# Fitting a nanobody to a nucleotidyl transferase domain protein

Our target is a protein from Actinomycetes that contains a polymerase nucleotidyl transferase domain.

Here is its sequence: MHEVVESKRHEVELLCRELSVRRLDVFGSAVGDAFDAESSDLDVLVEFGEAAGVDYFDHYFSLKEGLERIFGRSVDVVTVSSIKNPYFKKDVMRTREALYAA

And here is our starting binder, a nanobody of 124 residues: QVQLVESGGGLVQAGGSLRLSCAASGFISSIIAIAWFRRAPGKEREFVAAITWSNGVTFYTDSVKGRFTISRDHAKNTVSLQMNSLRPEDTAVYYCAALGTSARRYSVEGFQYWGQGTRVTVSA

Modelled complex:
Amino acid sequence: MHEVVESKRHEVELLCRELSVRRLDVFGSAVGDAFDAESSDLDVLVEFGEAAGVDYFDHYFSLKEGLERIFGRSVDVVTVSSIKNPYFKKDVMRTREALYAA
Amino acid sequence: QVQLVESGGGLVQAGGSLRLSCAASGFISSIIAIAWFRRAPGKEREFVAAITWSNGVTFYTDSVKGRFTISRDHAKNTVSLQMNSLRPEDTAVYYCAALGTSARRYSVEGFQYWGQGTRVTVSA
């Protein structure tokens, strides 16, 4: 996990608790050597908790905006259930690194 | 302006299937998500499912999870709702709605564009 991402772990944890996130992982270039601290977008995989009974749609965009504020860059937020390509899904699940787990 | 037109509603027996379609036209580049809402007689509108326009992230209310599937077709500017294992409780008018880039809220109140609705009736 790139230091730019790791250095923000505490702020990410506070945001995730606020929005009832169960698990947040990084994947893609941020977990490898290809991440460019100046220009790379951040890819994250989210699982929301069930306990809130809230509008998950509102929490999704609030999370995206909060992460973009924390990291100062575009953040692509995906859920496991939304990944349709089985080969991409396996690669994401194999390479993901946890930023937050409830 | 964005215009939304629903189709595919009808009468079906419990356990059956229907596929709803939402065709979007006009200023499509302003859309960030499309959702389905439904209104049963005497009830408030409720969220059913949504999909984000750019990356296809999907959301479902608990009562339809596993039975309904939302998908999008960028080439046709359409969003579909495949409804399987239908129950009488799914009887409602189904509305397609779009969330625009100028949205200030990401709840039902933030959806700026609405279709006219398509009626779905599920008989016992």

The site on the target combines a helical stretch, carrying Tyr56, Phe57, Asp58, Tyr60, Phe61 and Glu65, with a strand carrying Asp76, Val77 and Val78. Asp55 and Thr79 in loops and Ser82 in a helix complete it. Numbering runs sequentially along each chain, without an antibody scheme.

At the start, the binder's Ala33, Ala50, Phe59, Leu99 and Phe111 gather around target Phe57, while its Ile32, Thr52 and Tyr106 meet target Phe61. Its second binding loop, CDR2, also reaches target Tyr60 and the strand. Every structure and binding outcome here is computed, and none has been measured.

## Ser107 to Thr

With Ser107 to Thr, the predicted affinity of the binder for the target stays about where it was. This CDR3 serine only grazes target Asp58, and the threonine only grazes target Val54, so the extra methyl group probably has little to act on. The starting design remains the running best.

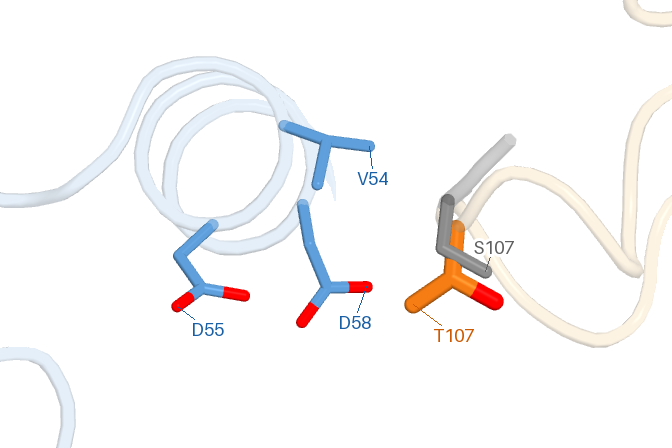
Ser107 to Thr, with the old side chain in gray, the new one in orange, and target Val54, Asp55 and Asp58 in blue. In every panel, a dashed line is a polar contact in that particular model; some don't hold up in repeat predictions, and the text doesn't count them.

## Asn55 to Asp

The modelled interaction between the target and the Asn55 to Asp variant suffers badly. In CDR2, the asparagine hydrogen bonds to target Tyr60, Asp76 and the backbone of Val77. With aspartate, the binder cannot be placed reliably. The likely trouble is that we remove a hydrogen bond donor and put a negative charge beside target Asp76. We keep the asparagine.

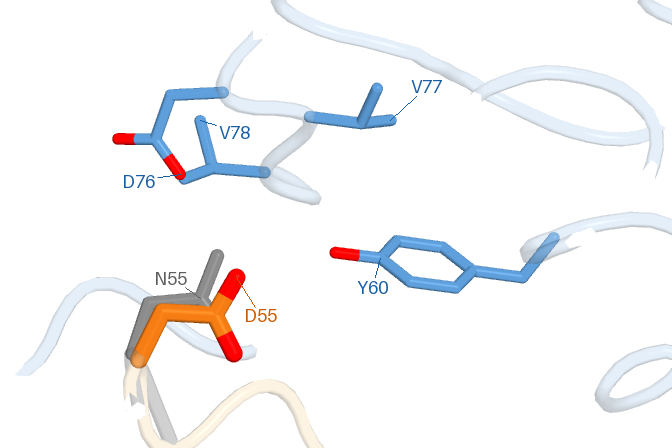
Asn55 to Asp, laid onto the earlier design's pose, with target Tyr60, Asp76, Val77 and Val78.

## Tyr106 to Asn

Tyr106 to Asn yields a binder that, compared to the running best, is predicted to grip the target far less firmly. The CDR3 tyrosine lies against target Asp58, Phe61 and Glu65 and hydrogen bonds to that glutamate. The variant has no dependable pose, but we can suspect that asparagine is too short and polar to cover target Phe61. We drop the mutation.

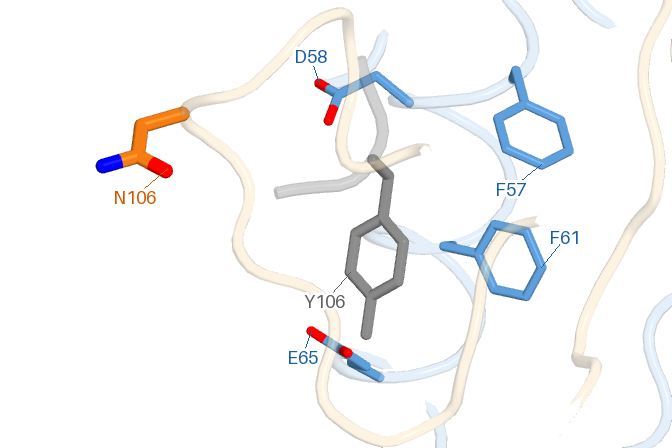
Tyr106 to Asn, overlaid on the earlier design's pose, with target Phe57, Asp58, Phe61 and Glu65.

## Phe59 to Met

Within the binder, the Phe59 to Met change decreases its predicted affinity for the target. This CDR2 ring nestles against target Tyr56, Phe57 and Tyr60. Methionine reaches the same partners, while binder Phe47 gains a contact with target Gly53 and binder Thr58 a hydrogen bond to target Ser81. Those additions evidently do not compensate, perhaps because a flexible chain fits an aromatic cluster less well than a flat ring. Phenylalanine stays.

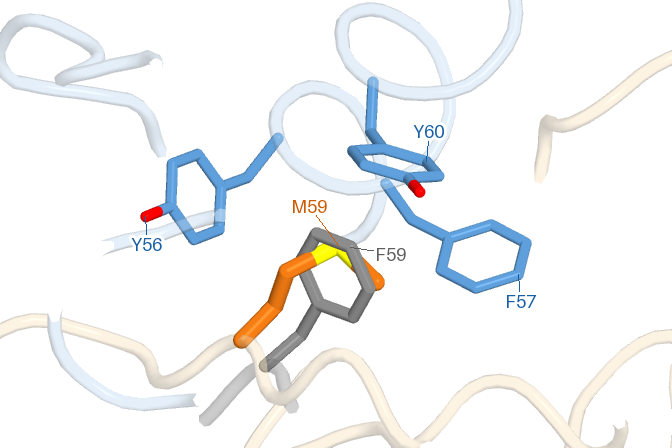
Phe59 to Met, with target Tyr56, Phe57 and Tyr60.

## Phe59 to Ser

With Phe59 to Ser, the computed affinity falls steeply. Where the ring lay against target Tyr56, Phe57 and Tyr60, we now have no trustworthy arrangement to inspect. A small polar serine would presumably leave that hydrophobic surface uncovered, and we do not carry it forward.

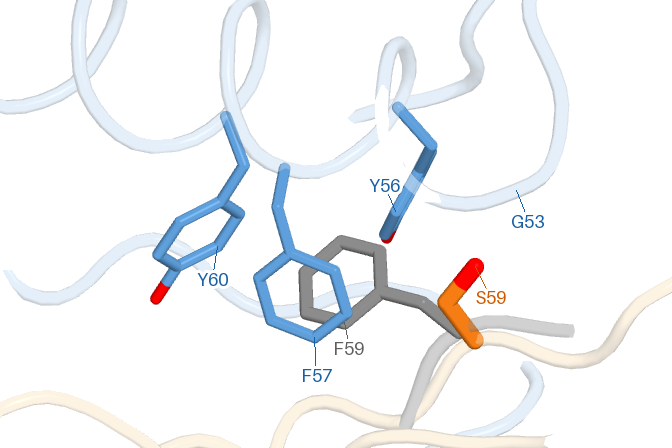
Phe59 to Ser, with target Gly53, Tyr56, Phe57 and Tyr60.

## Ile32 to Glu

The predicted interaction between the target and the Ile32 to Glu variant is essentially unaffected. Either side chain at this CDR1 position touches target Phe61. Glutamate may make that contact through its methylene groups while its charge stays in water. With nothing clearly gained, we retain isoleucine.

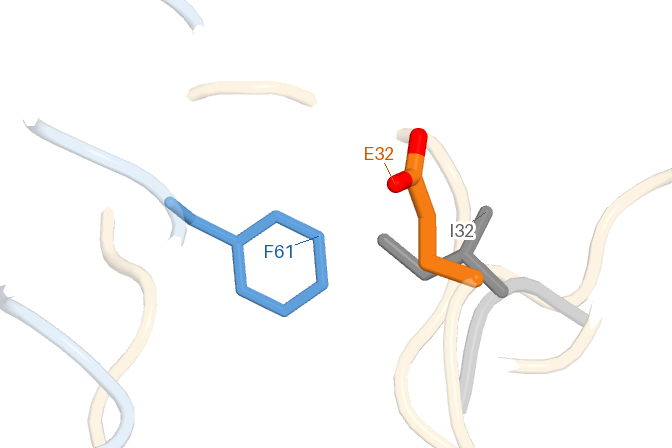
Ile32 to Glu, with target Phe61.

## Phe59 to Tyr

Phe59 to Tyr yields a binder expected to grip the target much less firmly than the running best. We add only a hydroxyl to the ring that meets target Tyr56, Phe57 and Tyr60, yet no convincing complex emerges. One reading is that this snug, nonpolar spot offers the hydroxyl neither room nor a partner. We stay with phenylalanine.

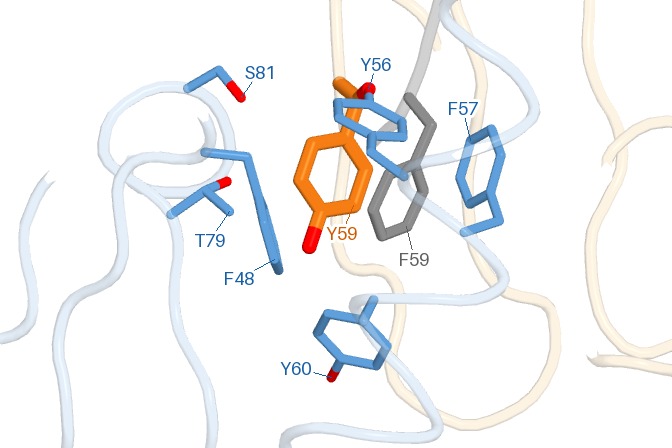
Phe59 to Tyr, with target Phe48, Tyr56, Phe57, Tyr60, Thr79 and Ser81.

## Phe59 to Asn

The Phe59 to Asn change sharply decreases the binder's predicted affinity. Without the ring against target Tyr56, Phe57 and Tyr60, the binder's placement becomes uncertain. An amide is costly to bury without hydrogen bond partners, which may be the difficulty here. The running best is unchanged.

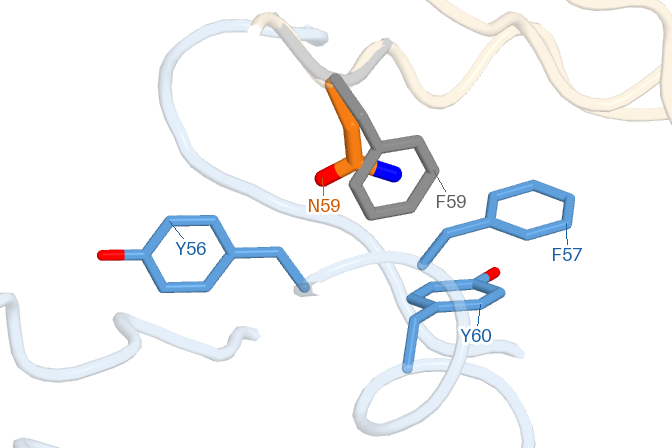
Phe59 to Asn, superimposed on the earlier design's pose, with target Tyr56, Phe57 and Tyr60.

## Leu99 to Tyr

With Leu99 to Tyr, the modelled affinity holds roughly level. Both side chains reach from CDR3 to target Phe57. Elsewhere, binder Phe47 picks up target Gly53 and binder Val108 picks up target Val54, while binder Tyr106 lets go of target Asp58. These shifts may simply balance out, and we keep leucine.

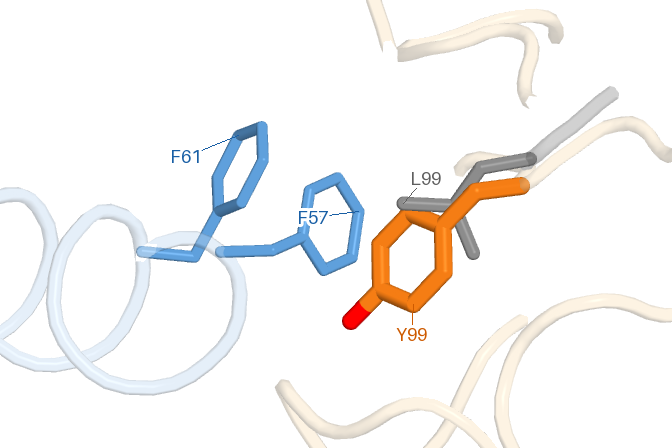
Leu99 to Tyr, with target Phe57 and Phe61.

## Val57 to Tyr

The computed interaction between the target and the Val57 to Tyr variant suffers heavily. The binder's valine, in CDR2, tucks against target Tyr60, Val78 and Ser82, where helix and strand come together. Tyrosine gives no reliable pose, plausibly because it is too bulky for that junction. Valine remains.

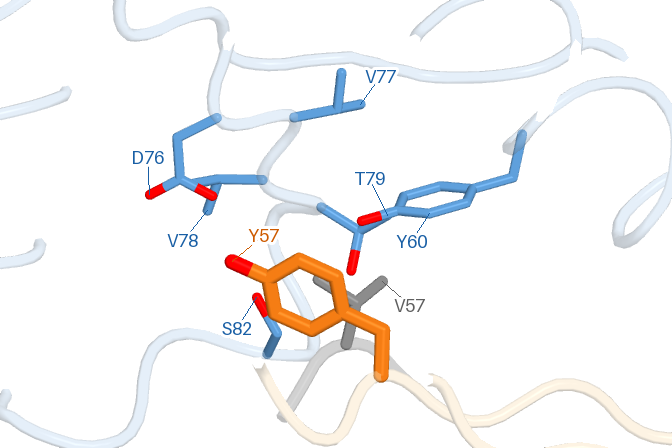
Val57 to Tyr, with target Tyr60, Asp76, Val77, Val78, Thr79 and Ser82.

## Thr52 to Val

Thr52 to Val yields a binder predicted to grip the target more firmly than the running best. This CDR2 position rests on target Tyr60 and Phe61 both before and after. Valine has nearly the shape of threonine, with a methyl in place of the hydroxyl, so the gain probably comes from offering those rings a wholly nonpolar surface. This variant becomes the running best.

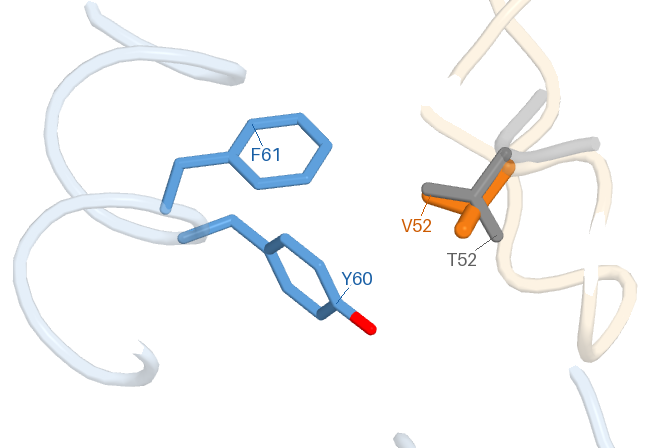
Thr52 to Val, with target Tyr60 and Phe61.

## Tyr106 to Arg

Within the binder, the Tyr106 to Arg change increases its predicted affinity. In the running best, the tyrosine touches target Phe57, Asp58, Phe61 and Glu65, with a hydrogen bond to the last. Arginine keeps only the contact with Phe61.

But look at its neighbours. Binder Ser107 now rests against target Asp58, and binder Val108 meets target Phe57 while its backbone hydrogen bonds to target Asp58. Perhaps arginine's long stem covers target Phe61, as asparagine could not, while letting CDR3 settle closer. We carry Arg106 forward with Val52.

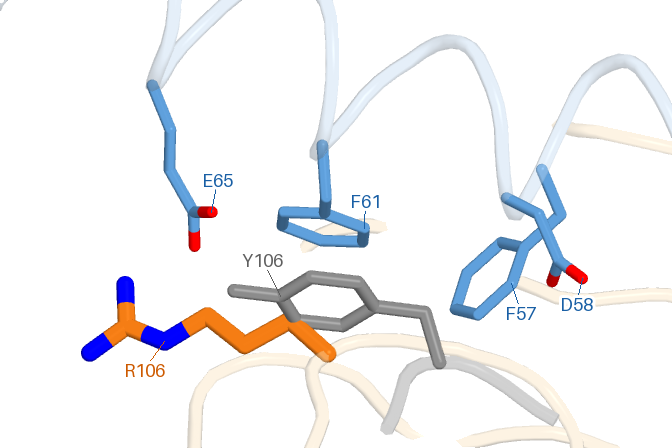
Tyr106 to Arg, with target Phe57, Asp58, Phe61 and Glu65.

## Val108 to Leu

With Val108 to Leu, the predicted affinity rises. Leucine preserves this CDR3 position's contact with target Phe57 and its backbone hydrogen bond to target Asp58, and its longer reach may fit the ring better.

Other shifts could contribute too. Binder Val52 registers a gained contact with target Phe61, as does binder Asn55 with target Val78. Meanwhile, binder Thr58 loses its backbone hydrogen bond to target Ser82, and binder Leu99 loses a contact with target Phe61. Leu108 joins the running best.

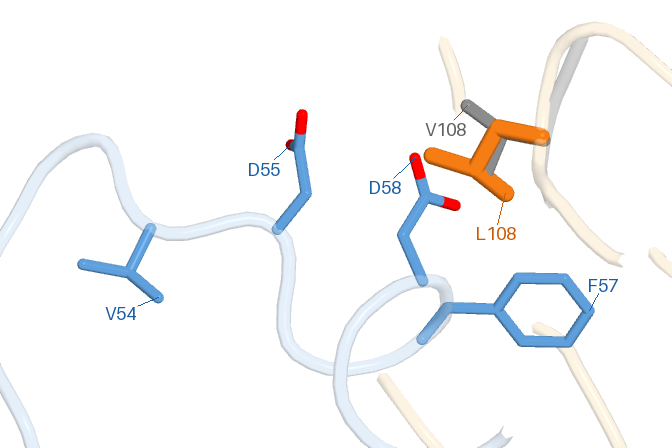
Val108 to Leu, with target Val54, Asp55, Phe57 and Asp58.

## Leu108 to Tyr

The modelled interaction between the target and the Leu108 to Tyr variant suffers. Tyrosine still meets target Phe57 and adds target Asp55, but the backbone hydrogen bond to target Asp58 disappears. Binder Val52 also parts from target Phe61, although binder Arg106 gains a salt bridge with target Glu65. The larger ring may push the loop out of position. We keep leucine.

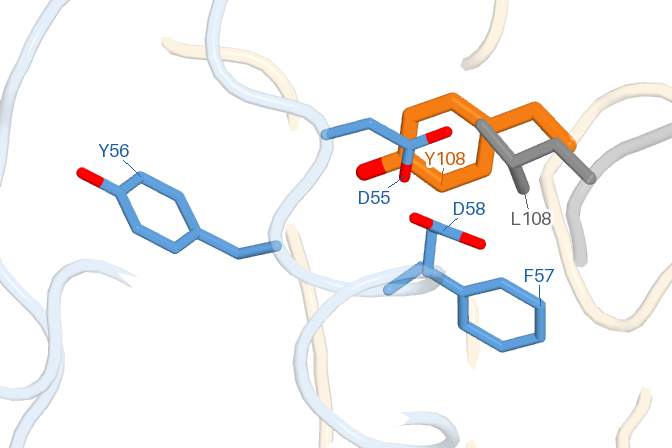
Leu108 to Tyr, with target Asp55, Tyr56, Phe57 and Asp58.

## Ser107 to His

Ser107 to His yields a binder expected to grip the target about as firmly as the running best. Histidine lies against target Asp58 just as serine does, and binder Val57 loses touch with target Ser82. Taken with the earlier threonine, this suggests a tolerant position. Serine stays.

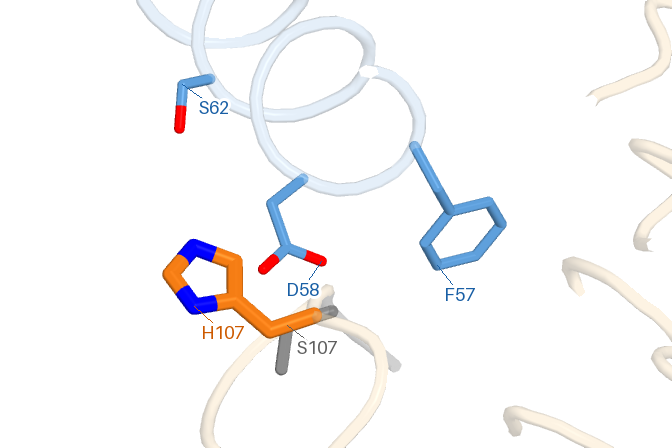
Ser107 to His, with target Phe57, Asp58 and Ser62.

## Phe59 to Met, alongside Val52, Arg106 and Leu108

In this newer background, the Phe59 to Met change again decreases the computed affinity. Methionine retains the contacts with target Tyr56, Phe57 and Tyr60. Binder Thr58 recovers its backbone hydrogen bond to target Ser82 and binder Arg106 forms a salt bridge with target Glu65, while binder Asn55 leaves target Val78. The added polar contacts seem unable to make up for the ring, so we set the variant aside.

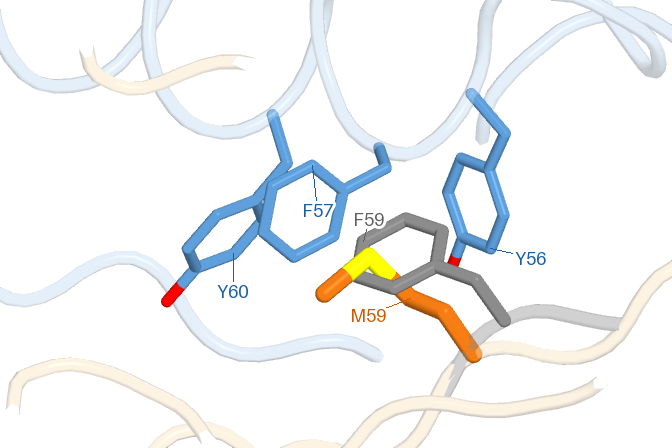
Phe59 to Met, with target Tyr56, Phe57 and Tyr60.

## Phe59 to Val

With Phe59 to Val, the predicted affinity falls. Valine still touches target Tyr56 and Phe57 but no longer reaches Tyr60. Binder Thr58 regains its backbone hydrogen bond to target Ser82, and binder Asn55 loses target Val78. Though hydrophobic, valine appears too small for this space, and phenylalanine keeps its place.

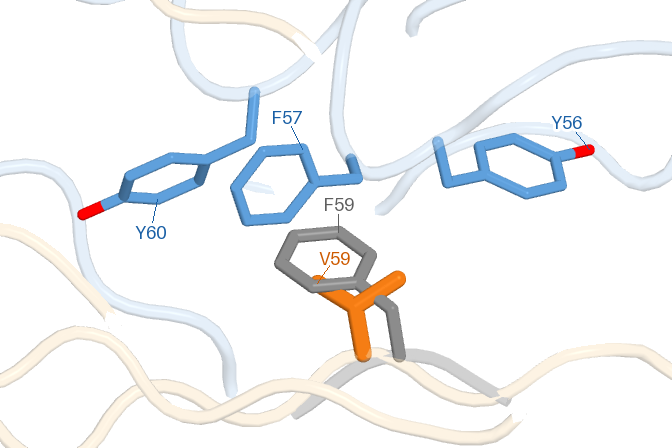
Phe59 to Val, with target Tyr56, Phe57 and Tyr60.

## Thr52 to Val, Tyr106 to Arg and Val108 to Leu together

Our best design overall carries these three mutations. It is predicted to bind far better than the starting nanobody, and its interface is modelled with confidence.

Here is its sequence: QVQLVESGGGLVQAGGSLRLSCAASGFISSIIAIAWFRRAPGKEREFVAAIVWSNGVTFYTDSVKGRFTISRDHAKNTVSLQMNSLRPEDTAVYYCAALGTSARRRSLEGFQYWGQGTRVTVSA

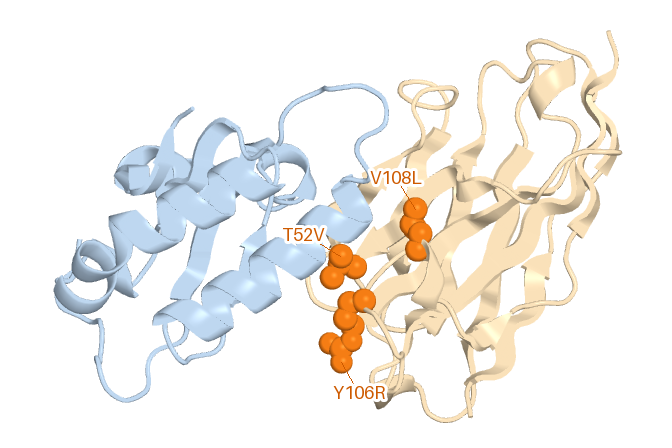
The whole final complex, with the target in pale blue, the binder in pale orange, and the side chains that differ from the start as orange spheres.

So what does this target want from a binder? The predictions favor a close, largely nonpolar cover for its Tyr56, Phe57, Tyr60 and Phe61. In the binder's CDR2, that means phenylalanine at 59 and compact valines at 52 and 57, with asparagine at 55 hydrogen bonding to the target's strand. In CDR3, they favor a long side chain at 106, with arginine the best of those tried, and leucine at 108, lying on target Phe57 with its backbone bonded to target Asp58. Binder positions 32, 99 and 107 accept the mutations tried without clear benefit.

The predictions argue against a negative charge at binder position 55, a bulky tyrosine at 57 or 108, and a short polar residue at 106. At 59 they disfavor every replacement tried, most strongly those that bring a polar group to the target's aromatic cluster.